The site on this target, an ArsR family transcriptional regulator from an unclassified Halobellus, is made mostly of loops and strands in which acidic side chains lie among small hydrophobic and aromatic ones. A binder has to cover the nonpolar surface without leaving nearby carboxylates and backbone groups short of partners. All structures and outcomes described here were computed, and none has been verified by measurement.

Target sequence: MGTEAGRDVASTVTNSARKELLRVFKRTTDPVLTAPEVAEELDITQQAAHKKLQAAHKEGEIRRKKVGASAVVWWTDESCPDYVSDSA

Starting nanobody (VHH): EVQLVESGGGLVRAGGSLRLSCAASLRPPGLLVYSGGWFRQDPGKEREFVAAINFLNGRTSYPDSVKGRFTISKDNARNAVYLQMNNLKPEDTAVYYCAVKVYDVTTKRLYTYWGQGTQVTVSS

Predicted complex (target, then binder):
């Protein structure tokens, strides 16, 4: 089992995991999600969810912002509510 | 727990410019402004949409009546919304209202808050 074969398998799993993560954002009606909420949707640990979120952020697929002292929120450009969803 | 402070209105001659500002103070932590907008109302008329900006992705929207003349912008750090109004016309005379949409990350509740309004008067 060579290094190249191991990298190919890890890359395939990473792509599938990334698609699953992005589907969470497509399904949500909330403007943003937190790592605990993503963890709940994917049935994984919060640490694993945060790692997936950070990876997707590094790739430019999702955005993040710190809210208050300790909360971090995540979103995609497509998942956040549009101002036109109601009369405001 | 959200307070809006509007400023920047006044009297200006047609063809002139004004810049409106609206800053939101958020208490407690965990509140996120995700949308901001400006609306205007003449006496005896319905409130009219003027401009909106999505704080999360930066998308903007304008009706044809102001497109190309008005520019909405934001400052995420200050939770502020601005409206640059150029080439003003007498029909732009109105009370202008700031609105912000706020998401409480903890309770997952959505709120809309309105400013008190600021008068803009455009003389010929």
């Amino acid at each position: 089992m060579g290094t190249e074969a191991g990298r190919d398998v890890a890359s395939t799993v990473t792509n599938s995991a990334r698609k699953e993560l992005l589907r969470v954002f497509k399904r949500t009606t909330d403007p943003v999600l937190t790592a605990p909420e993503v963890a709940e949707e994917l049935d994984i640990t919060q640490q694993a969810a945060h790692k997936k979120l950070q990876a997707a952020h590094k790739e430019g697929e999702i955005r993040r912002k710190k809210v208050g002292a300790s909360a971090v929120v995540w979103w995609t450009d497509e998942s956040c509510p549009d101002y036109v969803s109601d009369s405001a | 727990e959200v307070q809006l402070v509007e400023s920047g209105g006044g009297l200006v001659r047609a063809g002139g410019s004004l810049r409106l500002s609206c800053a939101a103070s958020l208490r407690p932590p965990g509140l996120l402004v995700y949308s901001g907008g400006w609306f205007r109302q003449d006496p005896g008329k319905e409130r009219e949409f003027v401009a909106a900006i999505n704080f999360l992705n930066g998308r903007t929207s304008y009706p044809d009546s102001v497109k190309g003349r008005f520019t909405i912008s934001k400052d995420n750090a200050r939770n502020a919304v601005y409206l640059q109004m150029n080439n003003l016309k007498p029909e732009d005379t109105a009370v202008y209202y700031c609105a912000v949409k706020v998401y409480d990350v903890t309770t997952k509740r959505l709120y809309t808050y309105w400013g008190q309004g600021t008068q803009v008067t455009v003389s010929s």

Residues are numbered sequentially along each chain, not by an antibody scheme. Every substitution was made in the binder, and the residues it is said to contact belong to the target. Each step was compared with the best design so far.

## Step 1: A52P/T60H

In CDR2, Ala52 packed against the target's Tyr83, which Thr60 only grazed. Replacing both was predicted to leave binding about the same, and the starting design was retained. Pro52 and His60 reproduced those contacts, so they apparently offered the ring nothing new.

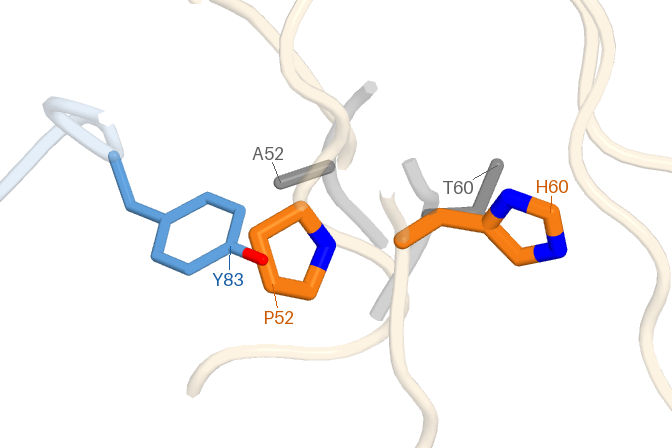
A52P/T60H beside target Tyr83, with old side chains in gray, new ones in orange and target residues in blue. Only one of the repeated predictions is pictured each time, with dashes for its possible hydrogen bonds; the description keeps to bonds found in a majority of the models.

## Step 2: N54Q/S61A/Y103E

Asn54 in CDR2 hydrogen-bonded to the Pro81 backbone, Ser61 lay against Tyr83, and Tyr103 in CDR3 covered Pro31 and Val32. The variant was expected to be a much weaker binder and was discarded. It had no reliable placement on the target. Glutamate may be a poor cover for a nonpolar patch next to the target's Asp30, although the three effects could not be separated.

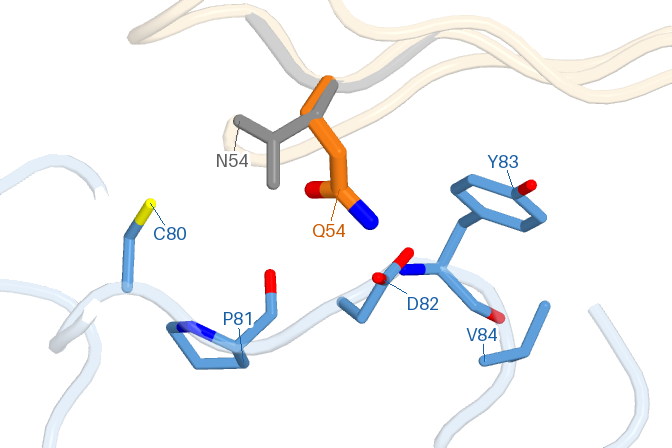
N54Q overlaid on the earlier pose, near target Pro81, Asp82 and Tyr83.

## Step 3: L56D/K101I

Leu56 in CDR2 nestled among Pro31, Val32, Trp75 and Cys80 and made a backbone hydrogen bond to Trp75, while Lys101 in CDR3 touched Ala88. The pair was predicted to diminish binding sharply and was dropped. No dependable complex emerged. Burying a carboxylate in that hydrophobic cluster was probably costly, and removing the lysine made the binder still more negative toward an acidic surface.

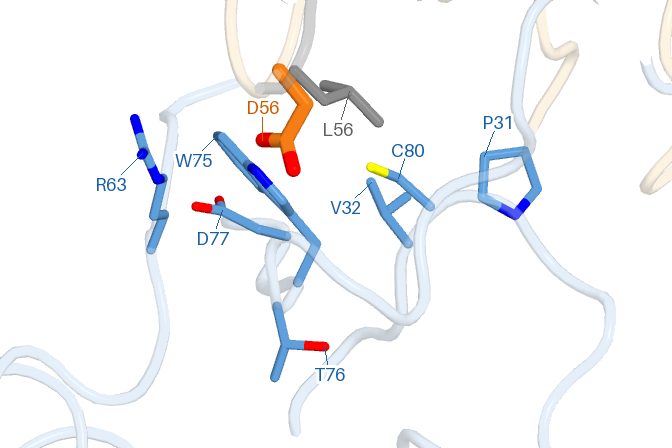
L56D overlaid on the earlier pose, among target Pro31, Val32, Trp75 and Cys80.

## Step 4: N54L/Y103T

This step altered Asn54, the partner of the Pro81 backbone, and Tyr103, which lay over Pro31 and Val32. A far weaker binder was expected, so the starting design stood. The binding mode was uncertain. Leucine has no side-chain hydrogen bond to offer and threonine covers much less surface than tyrosine, so either could have been responsible.

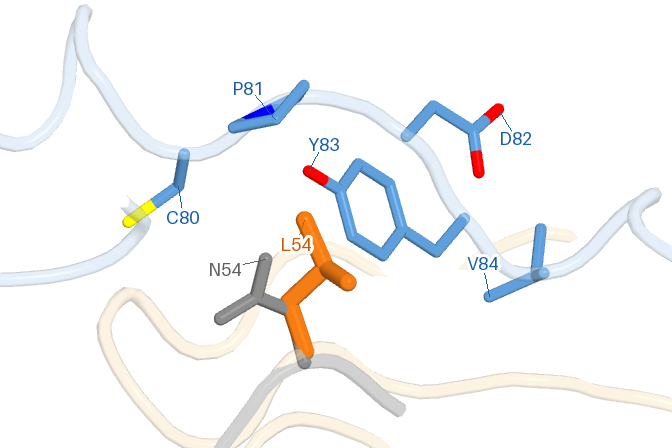
N54L near target Cys80, Pro81, Asp82 and Tyr83.

## Step 5: L32W/T60R

Leu32 in CDR1 rested on Val32, Lys65 and Val67, whereas Thr60 had only marginal contact with Tyr83. These substitutions were predicted to diminish binding greatly and were not kept. The variant could not be positioned with confidence. Tryptophan may have been too bulky for the leucine's place, though a cost from Arg60 could not be excluded.

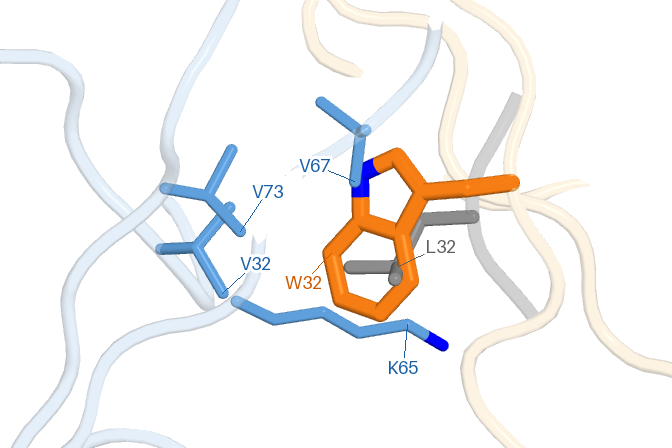
L32W beside target Val32, Lys65, Val67 and Val73.

## Step 6: P29D/V105I/K108R

Pro29 in CDR1 lay against Gly68. In CDR3, Val105 packed on Val73 and Lys108 formed salt bridges with Asp30 and Glu37. The combination was predicted to boost binding and became the best design so far.

Asp29 kept the Gly68 contact and added a hydrogen bond to the Ala69 backbone. Arg108 preserved both salt bridges and also packed against Glu37, as its broad guanidinium group allows. Ile105 only brushed the target, and the binder's Leu56 lost several contacts. The gain plausibly came from positions 29 and 108, but neither was tested alone.

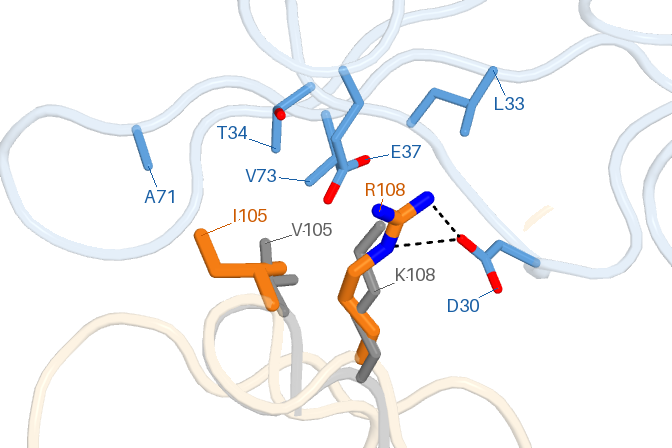
K108R and V105I near target Asp30, Thr34, Glu37 and Val73.

## Step 7: N57F/L110F

Asn57 in CDR2 now skimmed Asp77, Cys80 and Asp82, and Leu110 in CDR3 contacted Tyr83. With both changed to phenylalanine, no clear difference in binding was predicted, and the step 6 design was retained. Phe57 packed on Trp75 and Asp77, and Phe110 on Pro31. Losses elsewhere, including the bond from the binder's Asn54 to Pro81, may have offset this packing.

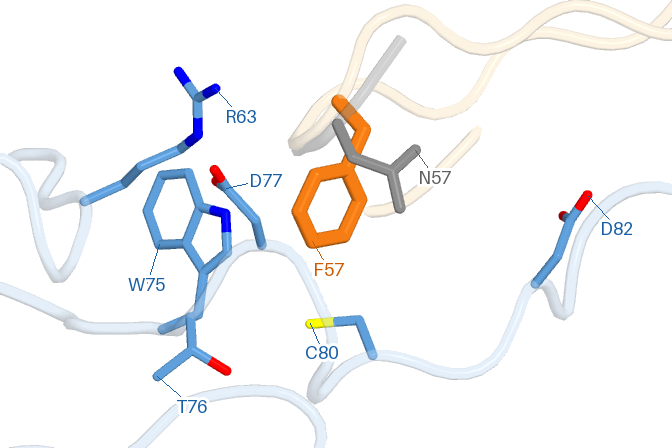
N57F near target Trp75, Asp77, Cys80 and Asp82.

## Step 8: L31K/L32W/G36W

Within CDR1, Leu31 grazed Val67, Leu32 packed on Val32, Lys65 and Val67, and Gly36 had no persistent partner. The resulting design was expected to be a far weaker binder and was set aside. No credible pose was found. Trp32 had now appeared in two such variants, which suggested crowding, although a tryptophan in place of Gly36 could also have distorted the loop.

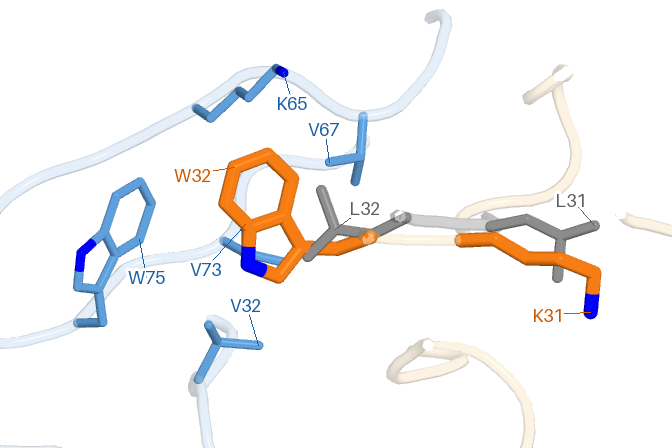
L32W and L31K near target Val32, Lys65, Val67 and Trp75.

## Step 9: D29L/Y103M

Asp29 touched Gly68 and bonded to the Ala69 backbone, while Tyr103 spanned Pro31 and Val32. Exchanging them was predicted to diminish binding severely, and neither change was carried forward. Leu29 still touched Gly68 but made no hydrogen bond, and Met103 reached only Pro31. The binder's Leu32 also lost Val32 and Val67, so poorer coverage of this nonpolar patch probably added to the cost.

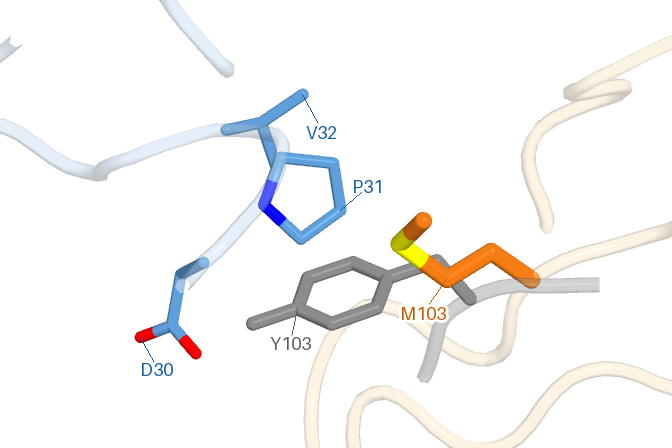
Y103M beside target Asp30, Pro31 and Val32.

## Step 10: S35N/T106G

Neither Ser35 in CDR1 nor Thr106 in CDR3 contacted the target consistently. The variant was expected to be a stronger binder and replaced the step 6 design. Asn35 only just reached Asp82 and Gly106 had no stable contact, so direct interactions did not explain the gain. The loops may have settled differently: the binder's Asn54 gained a bond to the Cys80 backbone and Leu56 recovered Pro31 and its Trp75 bond, although Leu32 lost some packing.

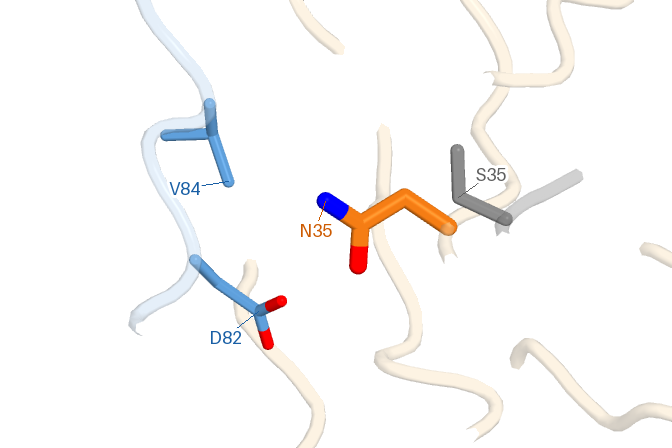
S35N near target Asp82 and Val84.

## Step 11: P28S/G36A

Pro28 and Gly36, both in CDR1, lacked lasting contacts with the target. Substituting them was predicted to boost binding, and this became the best design so far. Ser28 made no steady contact and Ala36 merely grazed Tyr83, too little to account for the result. Alanine may have restrained the loop while serine relaxed it elsewhere. In this design the neighboring Asn35 bonded to the Pro81 backbone and packed on Tyr83.

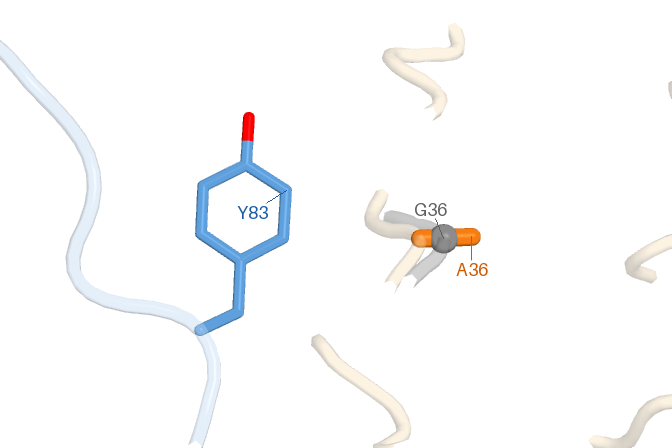
G36A beside target Tyr83.

## Step 12: G37D/Y103F/L110Y

The binder's Gly37 lightly touched Tyr83, and Leu110 now packed on Pro31. Tyr103 lay across Asp30, Pro31 and Val32 and hydrogen-bonded to Asp30. A weaker binder was expected from this set, which was not adopted.

Asp37 formed hydrogen bonds with Ser85, and Tyr110 with Asp30 and the Thr29 backbone. However, Phe103 kept its packing without the Asp30 bond, the binder's Asn35 lost Pro81, and its Phe39 and Ala52 left Tyr83. The new polar contacts apparently did not repay these losses.

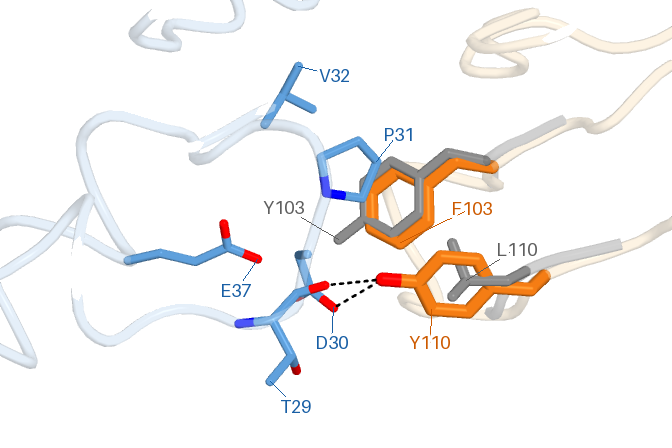
Y103F and L110Y near target Thr29, Asp30, Pro31 and Val32.

## Step 13: A36S/L110F

Ala36 sat at the edge of Tyr83, and Leu110 rested on Pro31. This pair was predicted to diminish binding, leaving the step 11 design in place. Phe110 kept the Pro31 contact, but Ser36 had no steady partner, and the bonds from the binder's Asn35 to Pro81 and Asn54 to Asp82 disappeared. Since Phe110 had been part of a neutral pair in step 7, Ser36 was a possible, unproven cause.

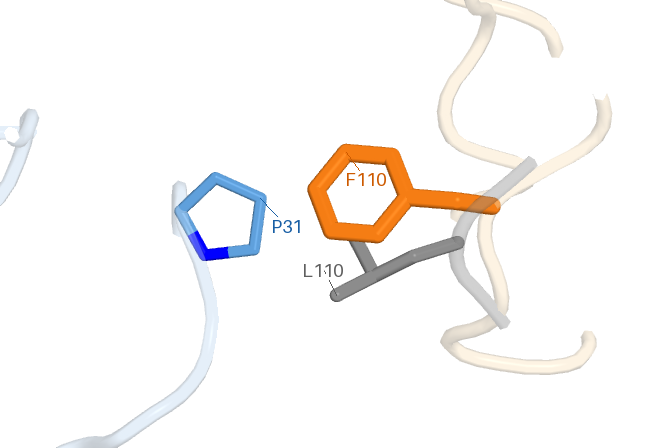
L110F beside target Pro31.

## Step 14: N35S/L110I

Asn35 bonded to the Pro81 backbone and packed on Tyr83, while Leu110 contacted Pro31. The variant was expected to be a weaker binder and was rejected. Ser35 stayed on Tyr83 but bonded to the Val84 backbone instead, and Ile110 scarcely reached Pro31. The binder's Asn54 and Arg59 also lost contacts with Asp82. Together with step 10, this suggested that asparagine held the target's loop better than the shorter serine, though neither comparison isolated it.

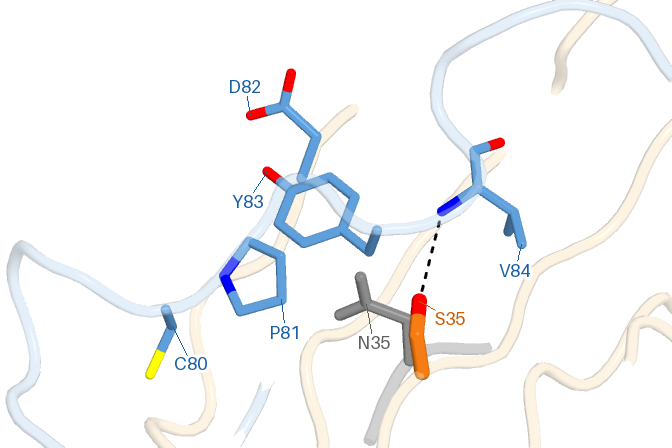
N35S near target Pro81, Asp82, Tyr83 and Val84.

## Step 15: R59K/L110M

Arg59 in CDR2 packed against Asp82, formed a salt bridge with it and bonded to the Asp77 backbone. Leu110 lay on Pro31. The two substitutions were predicted to diminish binding and were not retained. Met110 preserved its contact, whereas Lys59 barely met Asp82, and the binder's Asn35 and Asn54 each lost a hydrogen bond. Charge alone seemed insufficient, probably because lysine cannot bridge separate acceptors as readily as a guanidinium group.

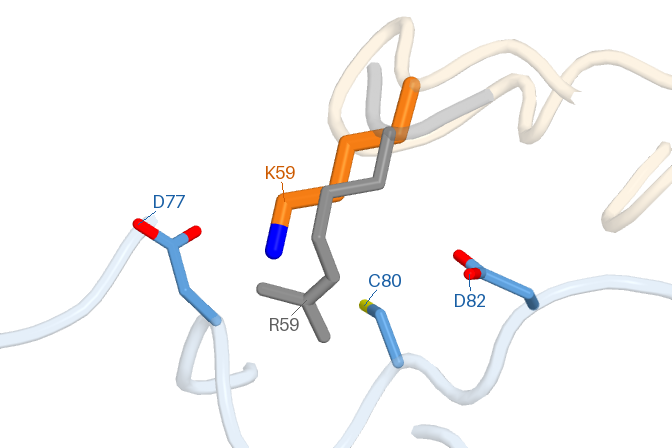
R59K near target Asp77, Cys80 and Asp82.

## Step 16: A36R/R59H/Y103M

Ala36 grazed Tyr83, Arg59 linked Asp77 and Asp82, and Tyr103 engaged Asp30, Pro31 and Val32. This design was expected to be a much weaker binder and went no further. Arg36 found no stable partner. His59 packed on and hydrogen-bonded to Asp82, but lacked the salt bridge and the Asp77 bond. Met103 again touched only Pro31, so two anchoring points had probably been eroded together.

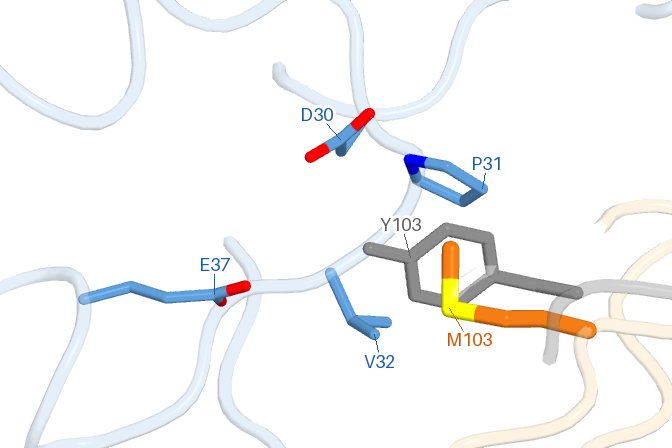
Y103M near target Asp30, Pro31, Val32 and Glu37.

## Step 17: D29I/L32Q

Asp29 contacted Gly68 and the Ala69 backbone, and Leu32 packed on the target's Val32. Changing both was predicted to diminish binding drastically, so the step 11 design was kept. The modelled complex was unreliable. Isoleucine could not supply aspartate's side-chain hydrogen bond, and glutamine brought a polar amide to a hydrophobic surface, either of which may have loosened CDR1.

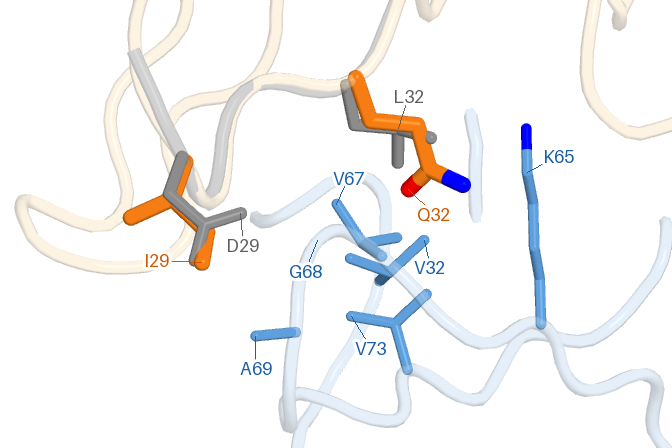
L32Q and D29I overlaid on the earlier pose, near target Val32, Val67, Gly68 and Ala69.

## Step 18: Y34W/N35F/N54L

Tyr34 in CDR1 packed on Pro31 and Cys80, and Asn35 engaged Tyr83 and the Pro81 backbone. Asn54 bonded to Asp82 and the Cys80 backbone. The variant was expected to be a far weaker binder and was discarded. Trp34 lay on Pro31 and Pro81, while Phe35 and Leu54 both packed on Tyr83 without the asparagines' hydrogen bonds. The binder's Leu56 also lost its Trp75 bond. Hydrophobic contact appeared a poor replacement for this polar network.

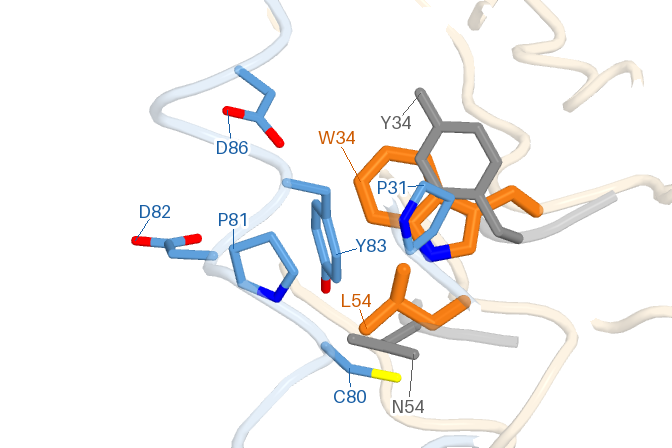
Y34W and N54L near target Pro31, Cys80, Pro81, Asp82 and Tyr83.

## What the predictions favor

The best design overall came from step 11 and carried P28S/P29D/S35N/G36A/V105I/T106G/K108R. It had a confidently modelled interface and was expected to be a much stronger binder than the starting nanobody.

Final sequence: EVQLVESGGGLVRAGGSLRLSCAASLRSDGLLVYNAGWFRQDPGKEREFVAAINFLNGRTSYPDSVKGRFTISKDNARNAVYLQMNNLKPEDTAVYYCAVKVYDIGTRRLYTYWGQGTQVTVSS

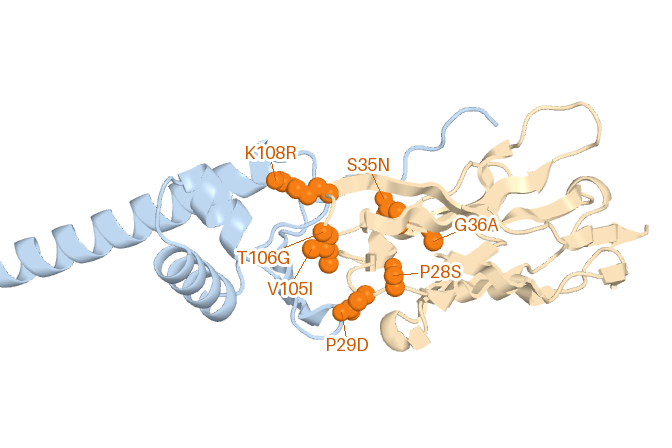
The final complex, with the target in pale blue, the binder in pale orange and side chains that differ from the start as orange spheres.

Because substitutions were always combined, preferences at single positions remain inferences. The predictions favored covering the target's Pro31, Val32 and Trp75 with the binder's Leu32, Tyr34, Leu56 and Tyr103, the last also bonding to Asp30. They favored arginine at binder positions 59 and 108, facing Asp82 and the Asp30/Glu37 pair respectively. Compact polar side chains suited the exposed backbone, with the binder's Asp29 at Ala69 and its Asn35 and Asn54 along Cys80 to Asp82. The target's Tyr83 was enclosed by binder residues including Phe39, Ala52, Ala99 and Lys101, with a small alanine nearby at position 36.

The predictions argued against bulky or polar replacements for Leu32, a carboxylate at position 56, large residues at position 36 and nonaromatic residues at position 103. Above all, they disfavored trading the hydrogen-bonding side chains at positions 29, 35 and 54 for hydrophobic ones.